Scientist: What is the target here, and what does the binder start from?

Colleague: The target is a DUF3887 domain-containing protein from Aquimarina, and the sequence may be one domain of it.
Target sequence: MKHTLILLFSTVLSMTITAQEADAYKKVTTSFTEHFNQQDAAAIFELYTPETQNDITKEGVAAFVKGCYSQFGKLTQTEFQNTSGKVHTYTATFEKASLSMELLLDDQDKIISIQFDQL
The binder is a 92-residue minibinder.
Starting binder sequence: EVVIEVGDFKARLIFVDDYPAVAIVDFKSRGRLHRLIRVFQGQGEGKSIRSLEEFEEKLFRKAVEEDRPYVVELIEKEIEKVRERFERRRRQ

Co-folded model of the target and the binder:
Amino acid sequence: MKHTLILLFSTVLSMTITAQEADAYKKVTTSFTEHFNQQDAAAIFELYTPETQNDITKEGVAAFVKGCYSQFGKLTQTEFQNTSGKVHTYTATFEKASLSMELLLDDQDKIISIQFDQL
Amino acid sequence: EVVIEVGDFKARLIFVDDYPAVAIVDFKSRGRLHRLIRVFQGQGEGKSIRSLEEFEEKLFRKAVEEDRPYVVELIEKEIEKVRERFERRRRQ
Repeated sequence: MKHTLILLFSTVLSMTITAQEADAYKKVTTSFTEHFNQQDAAAIFELYTPETQNDITKEGVAAFVKGCYSQFGKLTQTEFQNTSGKVHTYTATFEKASLSMELLLDDQDKIISIQFDQL
Repeated sequence: EVVIEVGDFKARLIFVDDYPAVAIVDFKSRGRLHRLIRVFQGQGEGKSIRSLEEFEEKLFRKAVEEDRPYVVELIEKEIEKVRERFERRRRQ
């Protein structure tokens, strides 16, 4: 008399698919942080794509850097949160505020878009 | 900087060299304090206007449950002043 006990071992591998920060994005956020804290608007301008450089001005980038630095102080940390497509979302911690930062790079690791908003 | 205050609503629009740099809006909604912040990344005049309009739409959604449509109207007037200023500069 054959007794076949079929134990269904359901090892539910809980695969938490965690988005990972791309190395290029980490390098760009590090460079942005360094340039921002030095108030080096020219260096920040150079991080943008050529296409975005046609849509912005060096004076506008200088205004952004000066205004943001005077309101919030130094950028002390960018902490990766998640991705949606190629857009990376960070928490950007300044001395006086924490903001959401969304970053999109092109295939040459230049900034297509960077946007800060309230958390 | 342009400051708009109406009751418990306060908007600060910070400009550097006539470019919008930071917008900070504080208001109270049903006993809670809310803060909206937009940082403008030095885009050209058209993209700066679009970013201001996007911020206005976000503000409107947050304020719709409060009876404050006139506050959004005040922000619209400031955005139109920025648009007019950019148009004058481009044509000179």

Scientist: How does the starting design sit on the target?

Colleague: Mostly through its strands 2, 3 and 4, helped by a loop and helix 1. From strand 2, R12 hydrogen-bonds to the target's Q71, I14 packs on Q71, and V16 packs on A63 and K66. From strand 3, Y19 lies against E59, G60 and A63, while V22 and I24 reach F72. Strand 4 runs by the target's edge at Q115 to Q118, with V39 covering F64, C68 and F116. Two charged contacts flank this: the binder's K47 with the target's D55, and its R38 and K58 with D117.

Scientist: How solid is all this?

Colleague: Structures and binding effects alike are computed estimates, and only experiments could confirm them.

Scientist: Then take the first mutant: V to L at position 22, I to L at position 37 and K to R at position 58. V22 packs on the target's Q71 and F72. I37 packs on L99 and Q118 and pairs with Q118 through its backbone. K58 forms a salt bridge with D117.

Colleague: The trio is computed to be unfavorable, so the working design stays as it was. L22 gains C68 and R58 keeps the salt bridge, but L37 trades its packing on Q118 for F72 and keeps less of the backbone pairing. That loss may matter, though three mutations came together and none can be blamed alone.

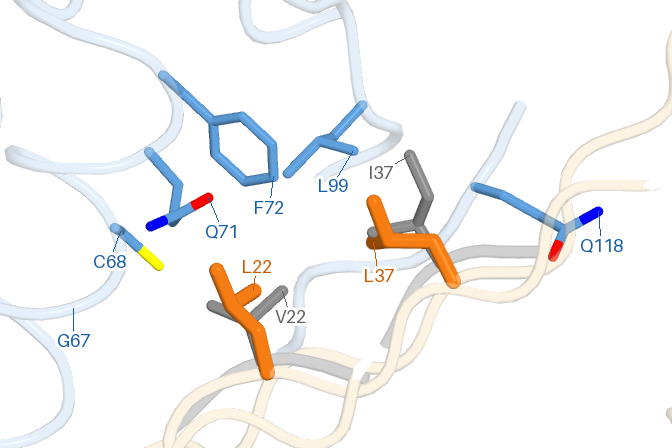
V22L and I37L near the target's G67, C68, Q71, F72, L99 and Q118, with old side chains in gray, new ones in orange and target residues in blue. The close-ups each come from a single predicted structure, whose polar contacts are dashed; the text follows the consensus of the predictions, so the two can differ.

Scientist: Next, Q to R at position 41, in the loop after strand 4. Q41's side chain hydrogen-bonds to Q115 and to the backbone of I114, and packs on both; its own backbone bonds to Y48.

Colleague: This one comes out far behind in the prediction, and Q41 is kept. The model no longer places the binder with any confidence, so there are no new contacts to read. Arginine is longer and charged, which probably suits this close-fitting spot poorly.

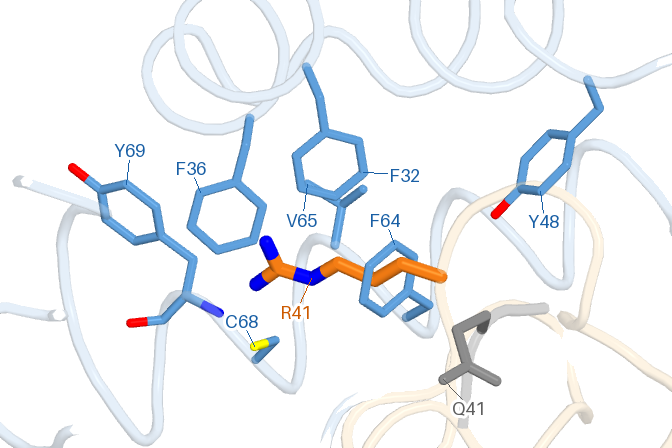
Q41R, with the mutant laid onto the earlier design's pose, near the target's F32, F36, Y48, F64, V65, C68 and Y69.

Scientist: What about V to I at position 3, K to L at position 47 and K to E at position 81? Only K47, at the start of helix 1, touches the target, packing on D55 and pairing with its charge.

Colleague: That mutant is a poorer predicted binder, and the working design is unchanged. L47 has no steady contact, as expected when a positive charge facing an aspartate is removed. Nearby, I24 loses F72 and Q41 loses its bond to Y48. Whether position 47 is responsible can't be told from three mutations at once.

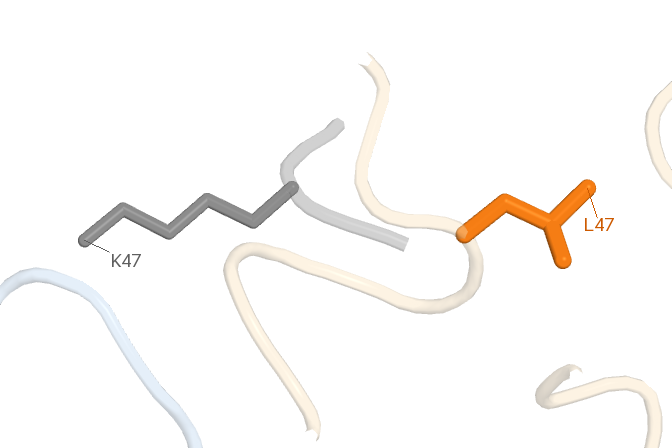
K47L, with the old binder laid onto the new pose; no target residue is close enough to be drawn.

Scientist: Now A to K at position 21, L to E at position 36 and V to N at position 39. A21 grazes A63 and G67, and L36 packs on Q118. V39 packs on F64, C68 and F116, and its backbone pairs with Q115 and F116.

Colleague: Binding is predicted to be badly impaired, and none of the three is kept. The pose itself becomes unreliable. Each mutation puts a polar or charged side chain where a nonpolar one sat, which likely hurts, but the set doesn't show which does the most harm.

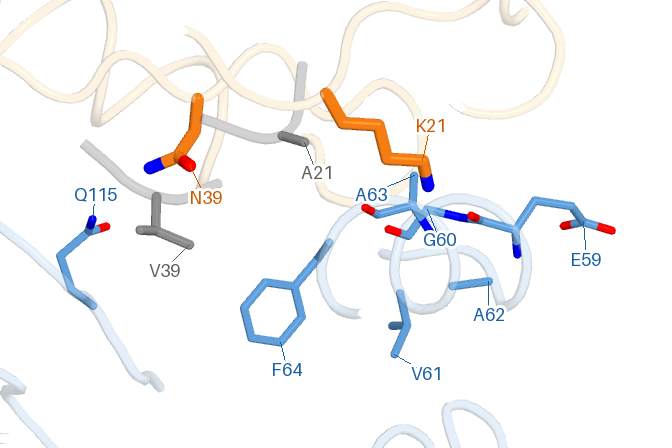
V39N and A21K, with the mutant laid onto the earlier design's pose, near the target's E59, G60, V61, A62, A63, F64 and Q115.

Scientist: G to I at position 42, then. This loop glycine pairs with T57 backbone to backbone.

Colleague: The mutation is predicted to be deleterious, so G42 remains. I42 merely brushes I56, and the bond to T57 is gone. K47 also stops packing on D55. The bulk of isoleucine, where glycine has no side chain, is a likely cause.

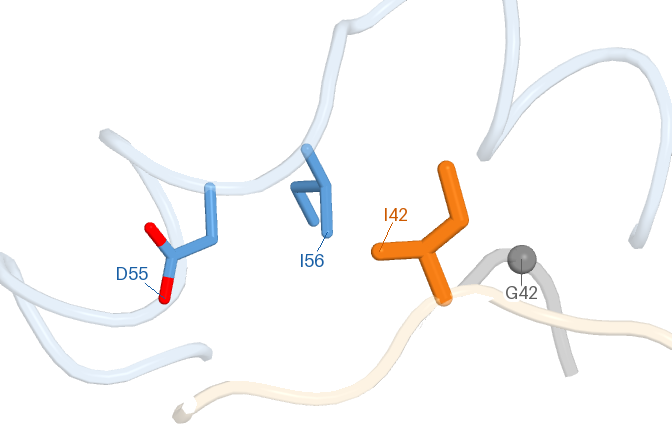
G42I, with the old binder laid onto the new pose, near the target's D55 and I56.

Scientist: Here K to L at position 47 returns, this time with K to E at position 62 and V to P at position 64. K47 still packs on D55 and pairs with its charge; K62, in helix 1, and V64, in the loop after it, have no steady contact with the target.

Colleague: This mutant comes out ahead in the prediction, so the working design now carries L47, E62 and P64. L47 still packs on D55, without the salt bridge. K58 loses its salt bridge with D117, and Q41 its bond to Y48. The contacts therefore don't explain the gain, and it can't be assigned to any one of the three.

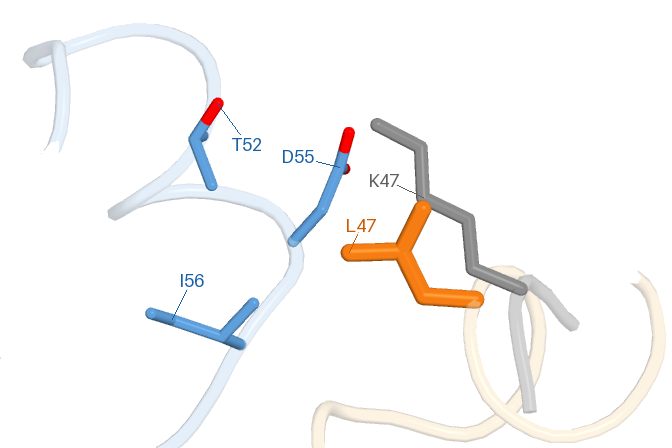
K47L near the target's T52, D55 and I56.

Scientist: On that new background, consider A to G at position 11, E to R at position 54 and E to L at position 57. A11 is in strand 2, the two glutamates are in helix 1, and none has a steady contact.

Colleague: The combination is computed to be strongly unfavorable, and the working design keeps all three original residues. The replacements don't make steady contacts either, so the interface offers no explanation, and the set doesn't say which mutation matters.

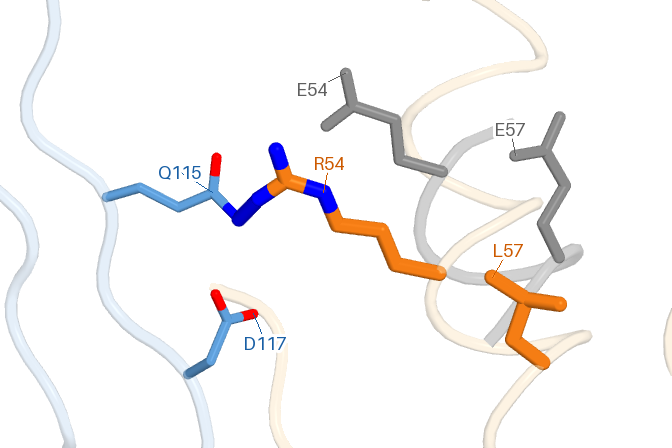
E54R and E57L, with the target's Q115 and D117.

Scientist: A21 again, now alone: A to N. The alanine only lightly touches the target's A63 and G67.

Colleague: It is a much poorer predicted binder, and A21 stays. Confidence in the pose is lost once more. Asparagine is larger and polar, and there may be no room or partner for it beside A63 and G67.

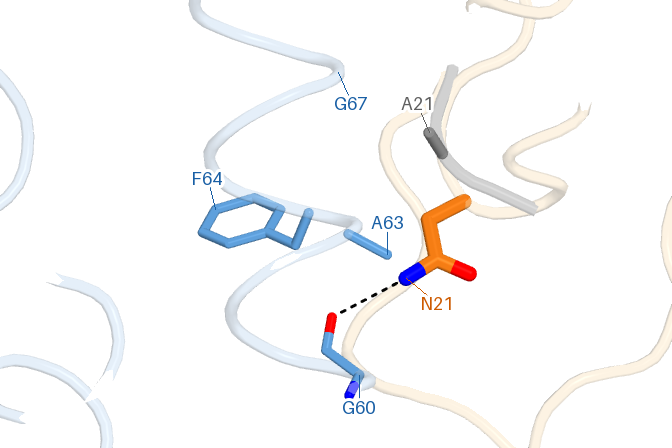
A21N near the target's G60, A63, F64 and G67.

Scientist: And Q to R at position 43? The glutamine sits in the loop, lightly touching I56 and G60.

Colleague: Binding is predicted to be impaired, so Q43 is retained. Yet R43 gains a salt bridge with D55 and packs on I56. On contacts alone it looks like an improvement, and nothing in them accounts for the result.

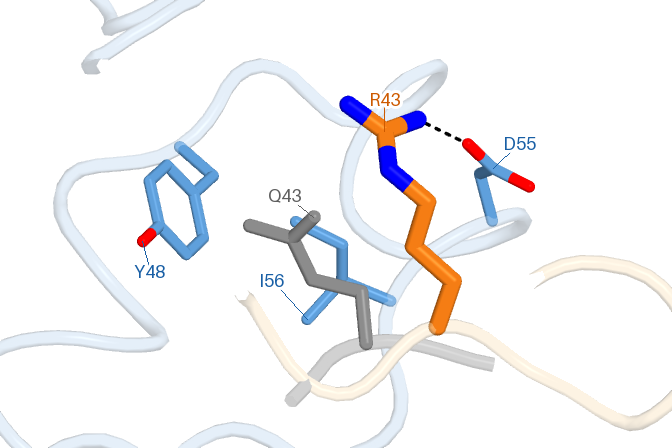
Q43R near the target's Y48, D55 and I56.

Scientist: L to K at position 36 is next. That leucine, in strand 4, packs on Q118.

Colleague: The mutation is computed to be unfavorable, and L36 is kept. K36 scarcely meets Q118, and I37 stops packing there too. K58 does regain its salt bridge with D117, evidently without making up the difference. Swapping a nonpolar side chain for a charged one probably weakens this edge.

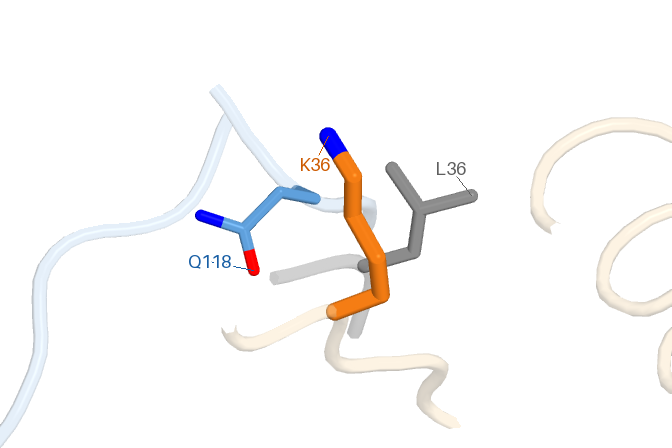
L36K near the target's Q118.

Scientist: Position 41 comes back with Q to D. In the working design, Q41 packs on F64, I114 and Q115.

Colleague: The mutant falls far behind in the prediction, and glutamine holds its place. D41 only skims Y48 and I114, and I37 loses its packing on Q118. Aspartate is shorter and negatively charged, so it likely gives up cover over F64 and I114.

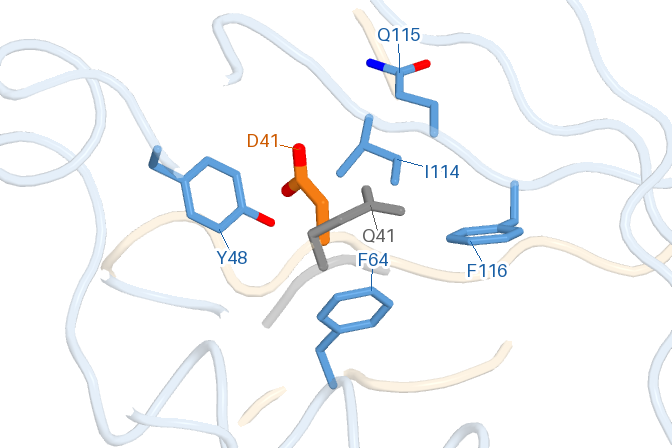
Q41D near the target's Y48, F64, I114, Q115 and F116.

Scientist: Would A to G at position 21 behave differently? It takes away the small side chain that grazes A63 and G67.

Colleague: It is predicted to be highly deleterious, so alanine remains. The model again gives no dependable pose. Glycine can't be too big, so size alone doesn't explain position 21; perhaps even alanine's small nonpolar side chain is needed.

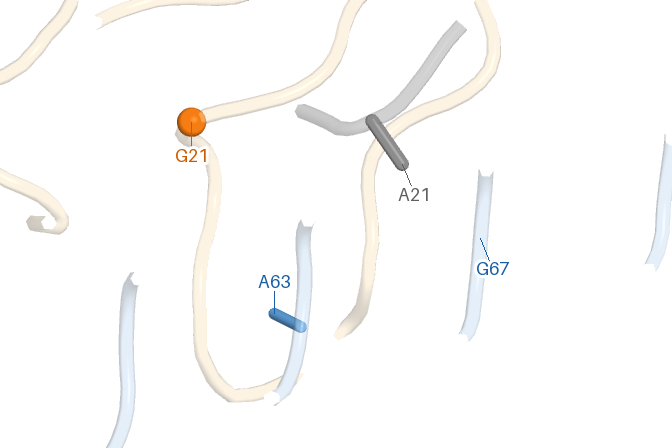
A21G, with the mutant laid onto the earlier design's pose, near the target's A63 and G67.

Scientist: Try V to R at position 39. The valine packs on F64, C68 and F116.

Colleague: A large loss of binding is predicted, and V39 stays put. The binder's placement can't be trusted in this mutant. A long, charged side chain is probably a bad match for a patch built around two phenylalanines.

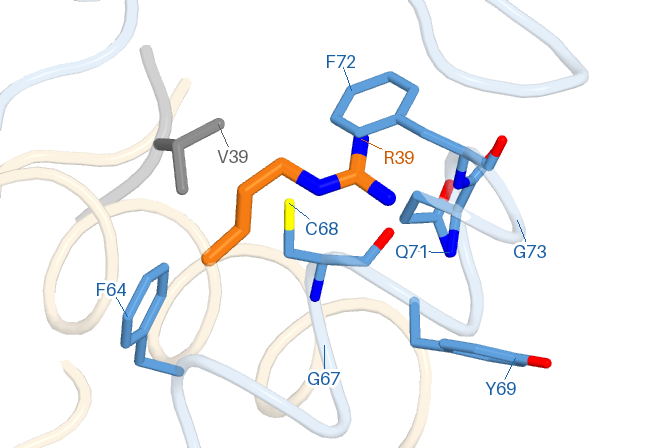
V39R, with the mutant laid onto the earlier design's pose, near the target's F64, G67, C68, Y69, Q71, F72 and G73.

Scientist: Its neighbor on the strand: I to R at position 37. I37 packs on L99 and Q118, and its backbone pairs with Q118.

Colleague: This is a poorer predicted binder, so isoleucine is kept. R37 still packs on L99, adds F72, and hydrogen-bonds to Q118. The extra contacts evidently don't pay; placing a charge against nonpolar L99 and F72 may be the cost.

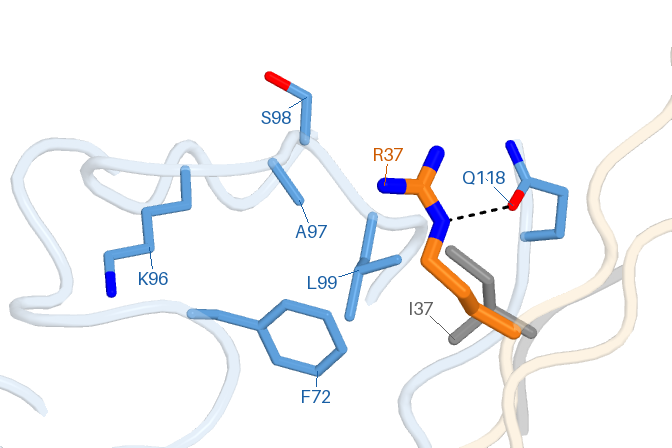
I37R near the target's F72, K96, A97, S98, L99 and Q118.

Scientist: Then R to N at position 38, which removes a salt bridge with the target's D117.

Colleague: The mutation is predicted to be roughly neutral, and the working design keeps R38. N38 has no steady contact, and I37 stops packing on Q118. Asparagine has no charge to offer D117, so the salt bridge seems to add little here.

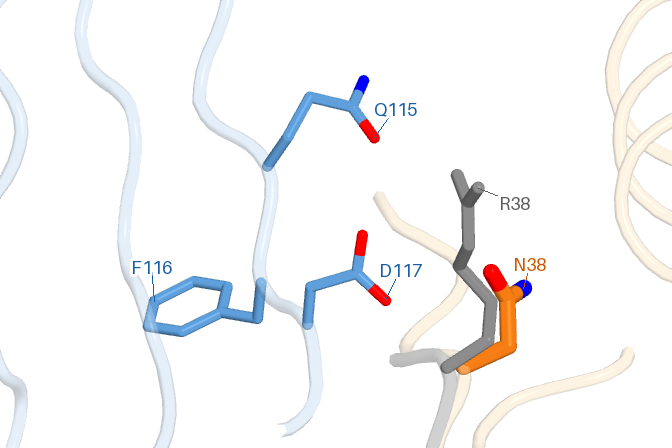
R38N near the target's Q115, F116 and D117.

Scientist: A to G at position 11 reappears, now by itself. The alanine has no steady contact with the target.

Colleague: Alone, it is predicted to improve binding, and G11 joins the working design. Glycine doesn't touch the target either, so any benefit is indirect and the contacts don't reveal it. It also shifts suspicion for the earlier failure toward E54R and E57L, together or singly.

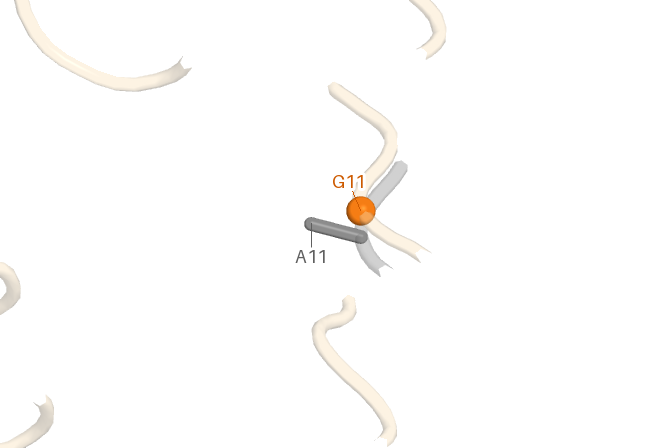
A11G; no target residue is close enough to be drawn.

Scientist: And K to E at position 81, also on its own now? That lysine is in helix 2, away from the target.

Colleague: It is computed to be favorable, and E81 is carried forward. E81 makes no steady contact, and I37 even loses its packing on Q118, so the interface doesn't explain the gain.

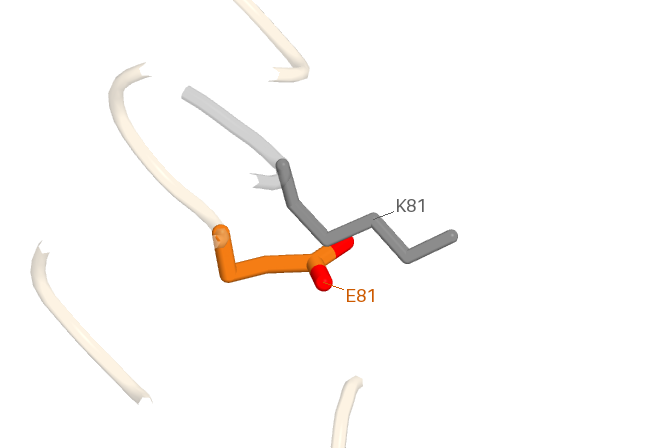
K81E; no target residue is close enough to be drawn.

Scientist: Where does that leave the best design?

Colleague: That was the last mutant, so the working design is the overall best, with G11, L47, E62, P64 and E81. It is predicted to be a far better binder than the start.
Final binder sequence: EVVIEVGDFKGRLIFVDDYPAVAIVDFKSRGRLHRLIRVFQGQGEGLSIRSLEEFEEKLFREAPEEDRPYVVELIEKEIEEVRERFERRRRQ
Y19 now also hydrogen-bonds to T57, L47 packs on D55, and both R38 and K58 pair with D117. V39 still covers F64 and F116.

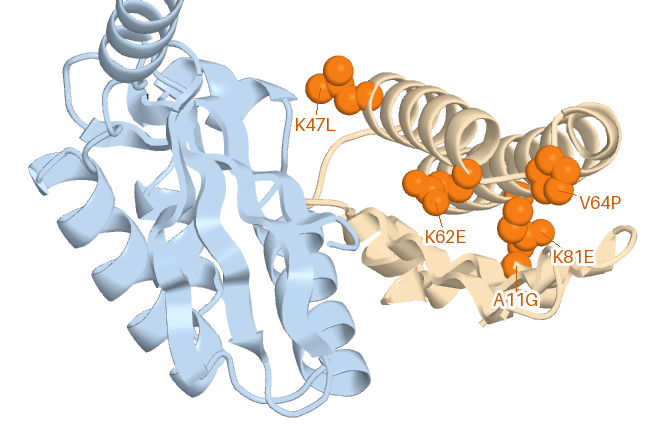
The whole final complex, with the target in pale blue, the binder in pale orange and the side chains that differ from the start as orange spheres.

Scientist: So what does this target want from a binder?

Colleague: The predictions favor a nonpolar strand 4 against its F64, F72, L99 and F116. Position 39 should stay valine, since arginine there fails badly. Position 37 suits isoleucine better than arginine, and position 36 suits leucine better than lysine. Position 21 wants alanine: both asparagine and glycine are strongly disfavored. Position 41 wants glutamine, long enough to cover F64 and I114 but uncharged; arginine and aspartate both do badly. Position 42 should remain glycine.

Scientist: And the charged contacts?

Colleague: They are less decisive. Losing R38's salt bridge with D117 changes little, and gaining one to D55 from position 43 doesn't help. Leucine at position 47 appears in one losing and one winning combination, so its own effect is open. R12, I14, V16 and Y19 hold steady contacts but were never varied, so keeping them is the cautious choice.

Scientist: What about positions off the interface?

Colleague: They count too. A11G and K81E each help on their own in the prediction without touching the target, while E54R and E57L are best avoided as a pair. The broad lesson is to protect the nonpolar strand and its close-fitting neighbors first, and not to judge a mutation by its new contacts alone.